Mutating a minibinder against a MarR-type helix-turn-helix protein

The binder covers a patch formed by two helical stretches of its target and the short loop that follows the first of them. The target is an HTH marR-type domain-containing protein from Flavihumibacter, or possibly one domain of it. All structures and binding outcomes here come from prediction, not measurement.

Target sequence: MSNKTAVQSRLSDVIFYSIDKAIRSYRQYAQKQIRENGFDITIDQWLVLQALVENPGIKQQDLAEMVFKDNASVTRIIDLLVTNGFLERTVHATDRRKTNLTITNKAVNMLESMKPVIAANRRIALKEVSAADIQTVKRVLEQIAENCKR

Starting binder, 92 residues: ESERELVRRFLEELAKIVEEYRDKGDPKAAAKALAKALKEFLKKHPDLSFDLARFLTALTRHYADMLLNGRDIERVIRSIANFARYFKEEAQ

Modelled complex:
């Protein structure tokens, strides 16, 4: 049994601990729902595919920045997606040092099928969280990110 | 009847089709039955929103592919039930 002192602060009092816990909890939940509905990809693989759908022709280093991963991690994810038939690599027509990533019909079909699961995941995670609270949280998180750039 | 209830009832129909073929071990017949059910549903409901029609087409194809590739039929049935719940109206 530990004693509390008047000076000690707890992890639960640190906002960044709460933020980290919330996102980890959501990601675990979302991954479980993806698997239970018969989709054999991780939430990170889904994020990469979704980013590629939204940004055709994106360079890999820009993709890595968009999904908050280093290039090595993104390369591993892309390799898995290629192996599993969700992506194809082709050599760039005018610059052979570059590769093009093309989303396959298999991936397009899977992403369409996943839309209700993704929407339900967000609805459940935000249950009893008002639109006003969501706007406030977004503003606060953006300000924190901006403050840390200095 | 809302589009959500139409979709939910269609998903229940898909589940019944897969359950009917559970003991037969004929995935080609099951896949054909799923495709037929989708075609008839879309024909019967031409005013269904484009996004929902695209979604149901992709989902039905996903299940047919799972069956044709020897995936666990119980996982298919469970997934259909999960989607039906996502479209269910909140309880009164």
């Amino acid at each position: 049994m530990s004693n509390k002192t008047a000076v000690q602060s707890r992890l639960s009092d640190v906002i960044f601990y709460s933020i980290d816990k919330a996102i980890r909890s959501y990601r675990q939940y979302a991954q479980k729902q993806i698997r239970e509905n018969g989709f054999d990809i991780t939430i990170d693989q889904w994020l990469v595919l979704q980013a590629l759908v939204e940004n055709p022709g994106i360079k890999q280093q820009d993709l890595a920045e968009m999904v908050f991963k280093d290039n090595a991690s993104v390369t591993r994810i892309i390799d898995l997606l290629v192996t599993n038939g969700f992506l194809e690599r082709t050599v760039h027509a005018t610059d052979r040092r570059k590769t093009n990533l093309t989303i396959t019909n298999k991936a397009v079909n899977m992403l369409e099928s996943m839309k209700p699961v993704i929407a339900a995941n967000r609805r459940i995670a935000l249950k009893e969280v008002s639109a006003a609270d969501i706007q406030t949280v977004k503003r606060v998180l953006e300000q924190i990110a901006e403050n840390c750039k200095r | 009847e809302s589009e959500r209830e139409l979709v939910r009832r269609f998903l229940e129909e898909l589940a019944k089709i897969v359950e009917e073929y559970r003991d037969k071990g004929d995935p080609k017949a099951a896949a054909k039955a799923l495709a037929k059910a989708l075609k008839e549903f879309l024909k019967k409901h031409p005013d269904l929103s484009f996004d929902l029609a695209r979604f149901l087409t992709a989902l039905t194809r996903h299940y047919a592919d799972m069956l044709l590739n020897g995936r666990d039929i119980e996982r298919v049935i469970r997934s259909i039930a999960n989607f039906a719940r996502y479209f269910k109206e909140e309880a009164q």

The binder presents its third and fourth helices to this patch, which includes the target's Asn37 to Asp40 and Asn109 to Ala120. Each variant is made from, and compared with, the best design so far, called the template.

1. Does Leu59Ile weaken the interaction between binder and target? No, the predicted interaction tightens. On helix 3, Leu59 hydrogen-bonds to the target's Ser113 through its backbone, whereas Ile59 packs against that serine. Branching closer to the backbone may fit this spot better, even though the binder's Ser79 loses its hydrogen bond to the target's Asn37 backbone. This variant becomes the template.

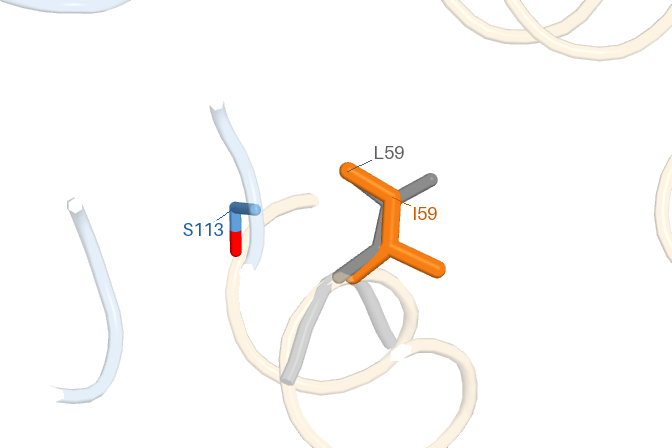
Leu59Ile beside the target's Ser113, with the old side chain gray, the new one orange and target residues blue. In every panel, a dashed line is a polar contact in that particular model; a bond that most other predictions lack is treated as absent in the text.

2. Does His62Leu improve or worsen binding? It worsens predicted binding. His62, on helix 3, hydrogen-bonds to the backbone of the target's Asn37 and rests against Gly38 and Phe39. The variant cannot be placed reliably, but leucine has no polar group to offer that backbone, which is a plausible cost. His62 stays.

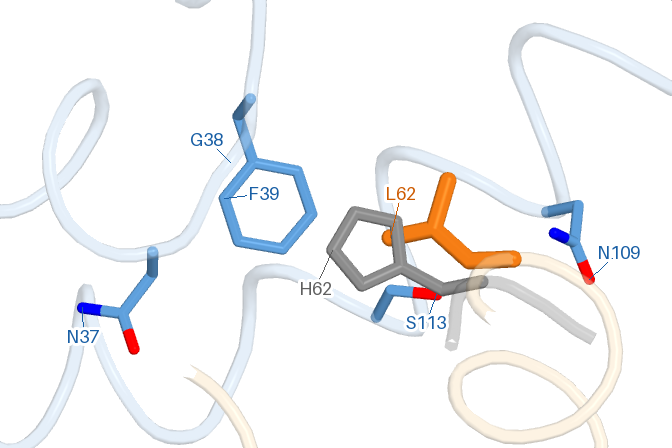
His62Leu with the target's Asn37, Gly38, Phe39, Asn109 and Ser113.

3. Could Glu1Met/Glu89Met give the binder a tighter hold? Yes, the modelled hold is tighter. Position 1 makes no lasting target contact either way. On helix 4, Glu89 gives up a salt bridge with the target's Arg123, and Met89 finds no steady partner here. Elsewhere, the binder's Tyr63 and Ser79 gain hydrogen bonds to the backbone of the target's Asn37 and Gly38, respectively. The mutated residues' own contacts do not explain the gain, and both are carried forward.

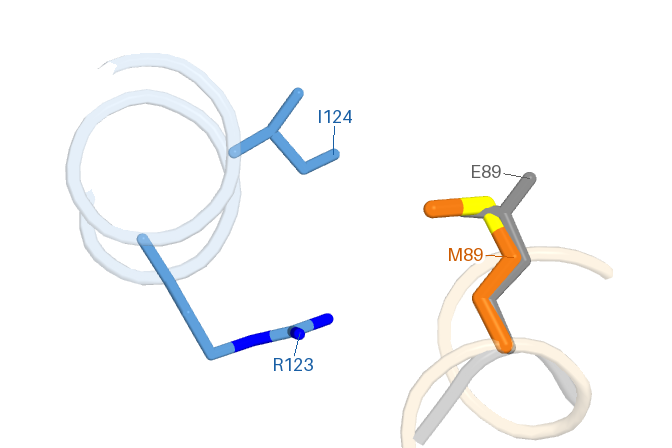
Glu89Met near the target's Arg123 and Ile124, with the old binder laid onto the new pose.

4. What happens to affinity when Tyr63Asn is introduced? Predicted affinity falls sharply. Tyr63 reaches from helix 3 to hydrogen-bond with the backbone of the target's Asn37, and the variant has no trustworthy pose. Asparagine can also form hydrogen bonds, but it is probably too short to replace the tyrosine and lacks the ring's bulk. Tyr63 stays.

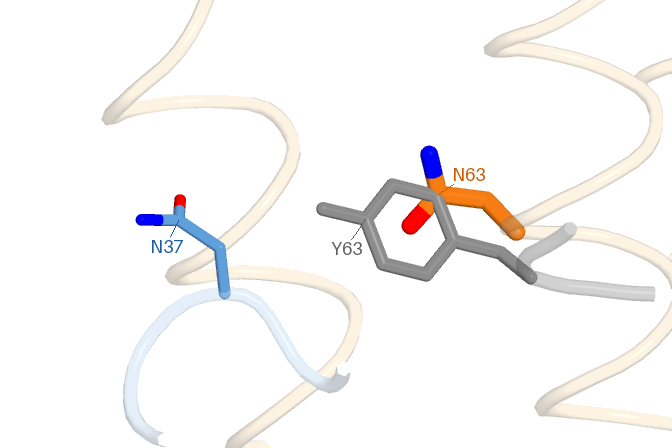
Tyr63Asn with the target's Asn37.

5. Is Arg61Phe/Ser79Pro likely to make the binder stickier? No, it is predicted to be less sticky. Arg61 lies against the target's Asn109, which Phe61 only grazes. Ser79 packs against the target's Asn37 and hydrogen-bonds to the Gly38 backbone, while Pro79 merely rests on Gly38 and may strain helix 4. The binder's Tyr63 and Arg75 also lose hydrogen bonds to the target's backbone, and a new salt bridge from its Asp65 to the target's Lys106 apparently does not compensate. Either mutation could be responsible, and neither is kept.

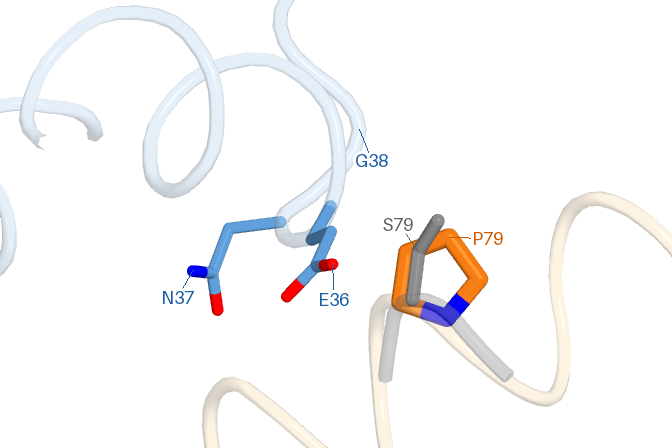
Ser79Pro with the target's Glu36, Asn37 and Gly38.

6. Does Phe55Leu/Tyr86Pro reduce the binder's affinity? Yes, it greatly reduces computed affinity. On helix 3, Phe55 covers the target's Ser113 and Pro116, but the smaller leucine reaches only Pro116. On helix 4, Tyr86 hydrogen-bonds to the target's Asn37 and packs against Asn37, Val117 and Ala120. Pro86 keeps only Ala120 and adds a backbone hydrogen bond to the target's Arg123. Lost aromatic surface and a proline within a helix may both contribute. The template is unchanged.

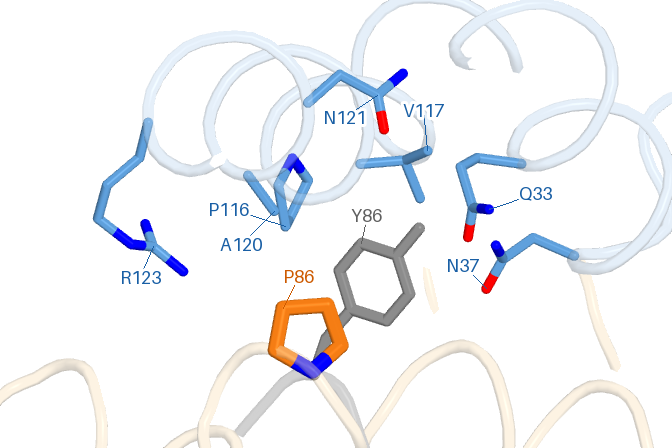
Tyr86Pro with the target's Gln33, Asn37, Pro116, Val117, Ala120, Asn121 and Arg123.

7. Does Arg71Pro/Tyr86Ser weaken the interaction? Yes, the predicted interaction is far weaker. Proline in the loop between helices 3 and 4 removes Arg71's salt bridge with the target's Asp40. Ser86 retains a hydroxyl but loses the tyrosine's contacts with the target's Asn37, Val117 and Ala120, and only brushes Arg123. A large ring therefore seems useful at 86, although neither variant that removes it changes that position alone. Both mutations are dropped.

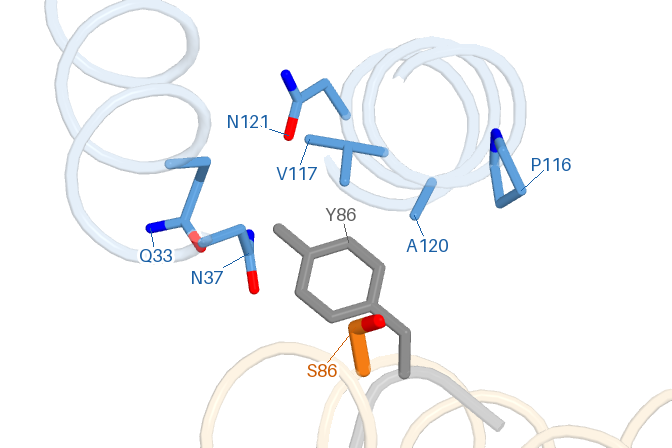
Tyr86Ser with the target's Gln33, Asn37, Pro116, Val117, Ala120 and Asn121.

8. Does Phe55Tyr improve or worsen binding? It worsens predicted binding by a wide margin. Tyr55 still meets the target's Pro116 but no longer packs against Ser113. The binder's Arg54 also stops packing against the target's Glu112, its Phe83 leaves Phe39, and its Ile59 loses a backbone hydrogen bond to Ser113. The added hydroxyl finds no hydrogen-bond partner on the target and may push the surfaces out of register. Phe55 stays.

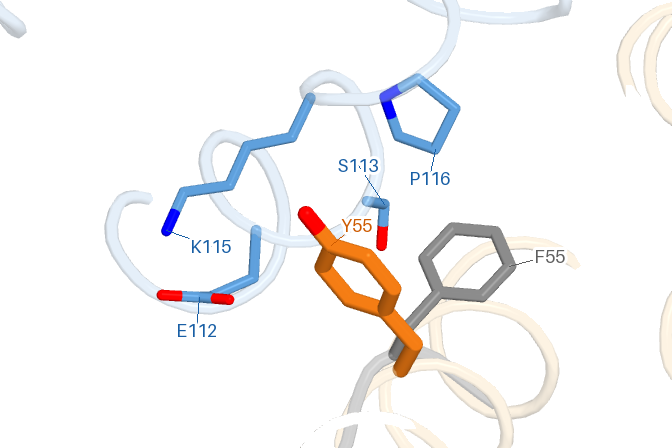
Phe55Tyr with the target's Glu112, Ser113, Lys115 and Pro116.

9. Could Phe83Tyr give the binder a tighter hold? Yes, a tighter hold is predicted. On helix 4, Phe83 packs among the target's Asn37, Phe39, Pro116 and Val117. Tyr83 gives up Phe39 and a backbone hydrogen bond to Asn37, but keeps the other packing and hydrogen-bonds to the backbone of the target's Ser113. The binder's His62 and Ser79 gain hydrogen bonds to the target's Asn37, while its Ile59 loses contact with Ser113. Unlike at position 55, the extra hydroxyl has a partner, which probably explains the difference. This becomes the template.

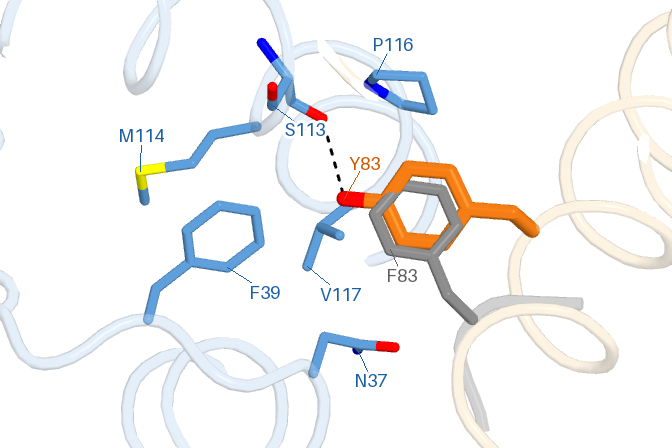
Phe83Tyr with the target's Asn37, Phe39, Ser113, Met114, Pro116 and Val117.

10. What happens to affinity with Tyr21Phe/Glu90Pro? Predicted affinity holds about steady. Position 21, on helix 1, has no persistent target contact with either ring. Glu90 skims the target's Ala119 and Arg123, and Pro90 makes a backbone hydrogen bond to Arg123. So near the end of helix 4, proline probably has little structure to disturb. The template stays as it is.

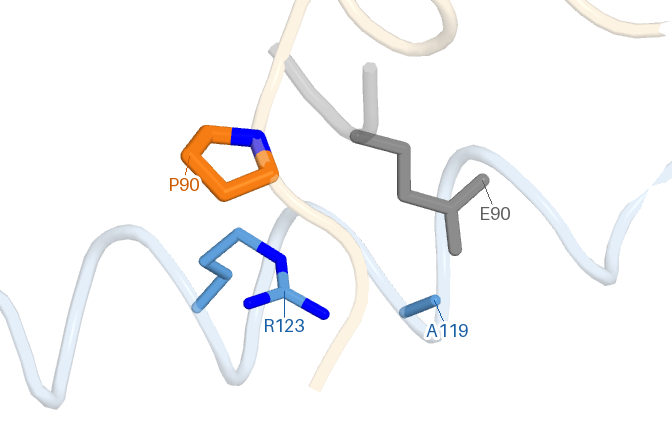
Glu90Pro with the target's Ala119 and Arg123.

11. Is Tyr83His likely to make the binder stickier? No, it is expected to be much less sticky. His83 touches the target's Asn37, Phe39 and Val117, but loses the packing against Pro116 and the hydrogen bond to the Ser113 backbone. Phenylalanine and tyrosine both reach Pro116, so the smaller, more polar ring seems to fill this site poorly. Tyr83 stays.

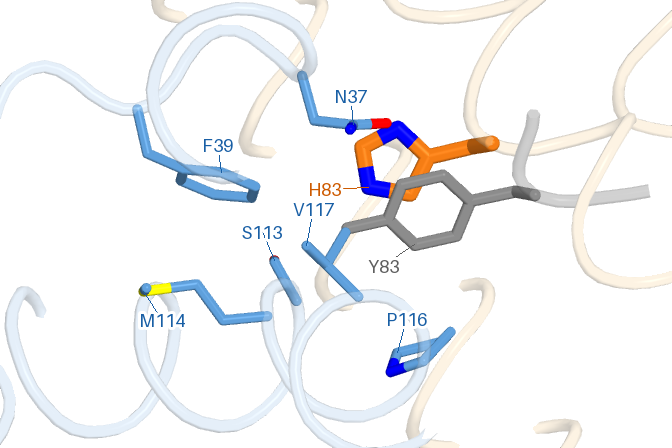
Tyr83His with the target's Asn37, Phe39, Ser113, Met114, Pro116 and Val117.

12. Does Arg61Ala/Phe87Leu reduce affinity? Yes, predicted affinity drops steeply. In the template, Arg61 makes only glancing contact with the target's Asn109, while Phe87 on helix 4 packs against Pro116. Aromatic faces stack well on proline, so losing that ring is a plausible cause. However, the variant's pose is uncertain and the two effects cannot be separated. Neither mutation is kept.

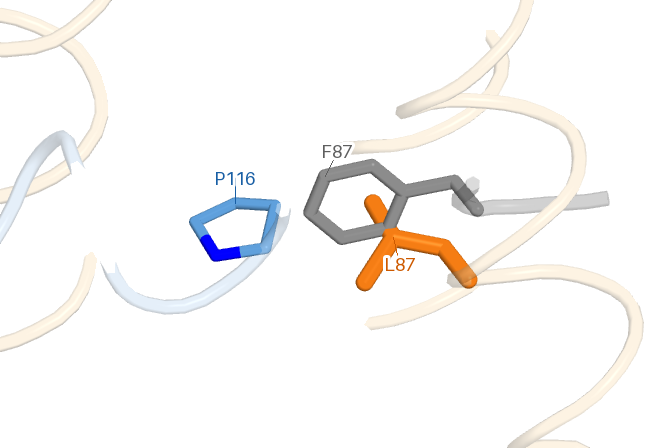
Phe87Leu with the target's Pro116.

13. Does Ile73Pro/Met89Glu weaken the interaction? No, the modelled interaction is essentially unaffected. Position 73, early in helix 4, makes no steady target contact before or after. Met89 packs against the target's Arg123 in this template, and Glu89 replaces that with a salt bridge. Arginine offers both a hydrocarbon stem and a charged tip, so either partner may serve, which cautions against crediting Met89 for the gain in variant 3. The template is retained.

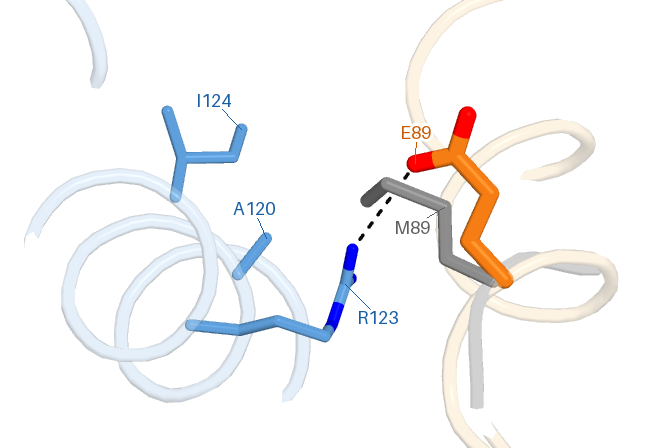
Met89Glu with the target's Ala120, Arg123 and Ile124.

14. Does Asn82His improve or worsen binding? It makes predicted binding much worse. Asn82, on helix 4, hydrogen-bonds to the target's Asn37, and the variant yields no dependable pose. The binder's Ser79, Tyr83 and Tyr86 surround the same target residue, so a bulkier ring may lack the room or geometry to replace the amide. Asn82 stays.

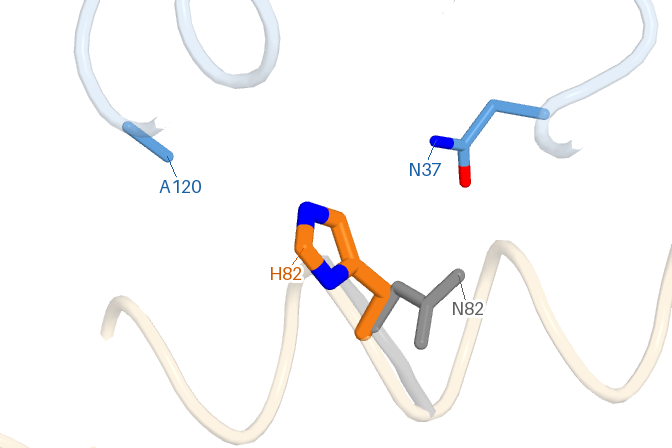
Asn82His with the target's Asn37 and Ala120, with the variant laid onto the earlier design's pose.

15. Could Arg71Lys/Arg75Gln give the binder a tighter hold? Yes, the computed hold is tighter. Lys71 preserves the loop's salt bridge with the target's Asp40. On helix 4, Arg75 hardly reaches the target's Glu36, whereas Gln75 hydrogen-bonds to the backbone of Arg35 and Glu36. A neutral amide may suit the exposed backbone at the end of that target helix, though the mutations are not tested separately. Both enter the template.

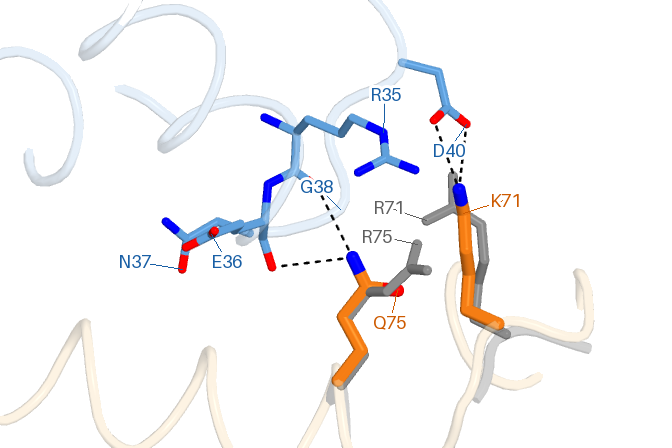
Arg75Gln and Arg71Lys with the target's Arg35, Glu36, Asn37, Gly38 and Asp40.

16. What happens to affinity when Ser2Thr is introduced? Predicted affinity stays about level. Neither residue contacts the target steadily from the binder's N-terminus, so the extra methyl group presumably has little to act on. Ser2 stays.

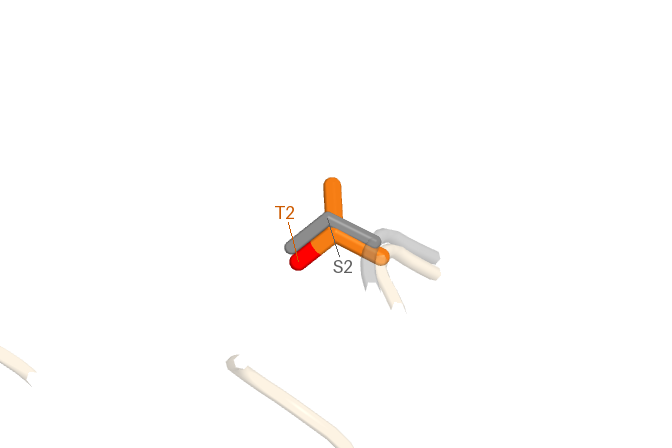
Ser2Thr, with no target residue close enough to be drawn.

17. Is Ala29Gly/Asp65Asn likely to make the binder stickier? No, its predicted stickiness is about the same. Position 29 on helix 2 and position 65 on helix 3 make no sustained target contact in either design, which fits the indifference to a lost methyl group and a lost charge. Neither mutation is adopted.

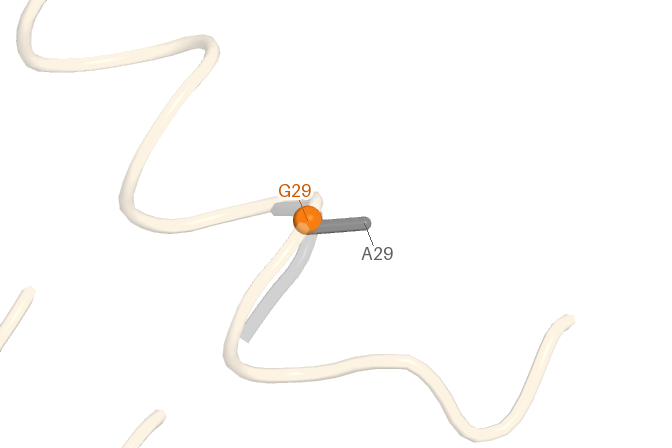
Ala29Gly, with no target residue close enough to be drawn.

The best design is variant 15, which carries Glu1Met/Leu59Ile/Arg71Lys/Arg75Gln/Phe83Tyr/Glu89Met. It is predicted to bind far better than the starting binder, and its interface is modelled with confidence.

Final binder: MSERELVRRFLEELAKIVEEYRDKGDPKAAAKALAKALKEFLKKHPDLSFDLARFLTAITRHYADMLLNGKDIEQVIRSIANYARYFKMEAQ

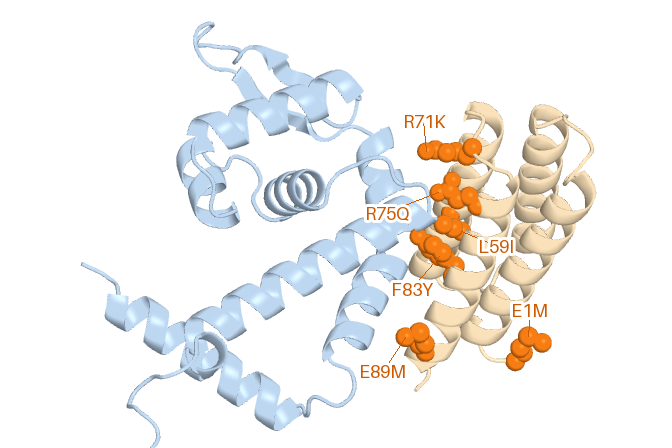
The whole final complex, with the target pale blue, the binder pale orange and side chains that differ from the start shown as orange spheres.

Against this target, the predictions favor aromatic rings over its Ser113, Pro116, Val117 and Ala120. The binder does best with phenylalanine at 55 and with tyrosine at 83, where the hydroxyl reaches the target's Ser113 backbone. Tyr86 and Phe87 also appear worth keeping, on the evidence of paired mutations. Isoleucine is preferred to leucine at 59, although its packing contact does not persist in the final model.

Around the target's Arg35 to Gly38, the predictions favor hydrogen-bonding side chains of the right reach: the binder's His62, Tyr63 and Asn82, and probably Gln75 and Ser79. At the edges, the best design pairs its Lys71 with the target's Asp40 and its Arg54 with Glu112, while position 89 appears to accept methionine or glutamate beside the target's Arg123.

The predictions disfavor shrinking the interface rings, adding a hydroxyl at 55, and disturbing the polar residues around the target's Asn37. Variants with proline at 71, 79 or 86 also fare worse, though each carries a second mutation, and proline appears tolerated near the ends of helix 4, at 73 and 90.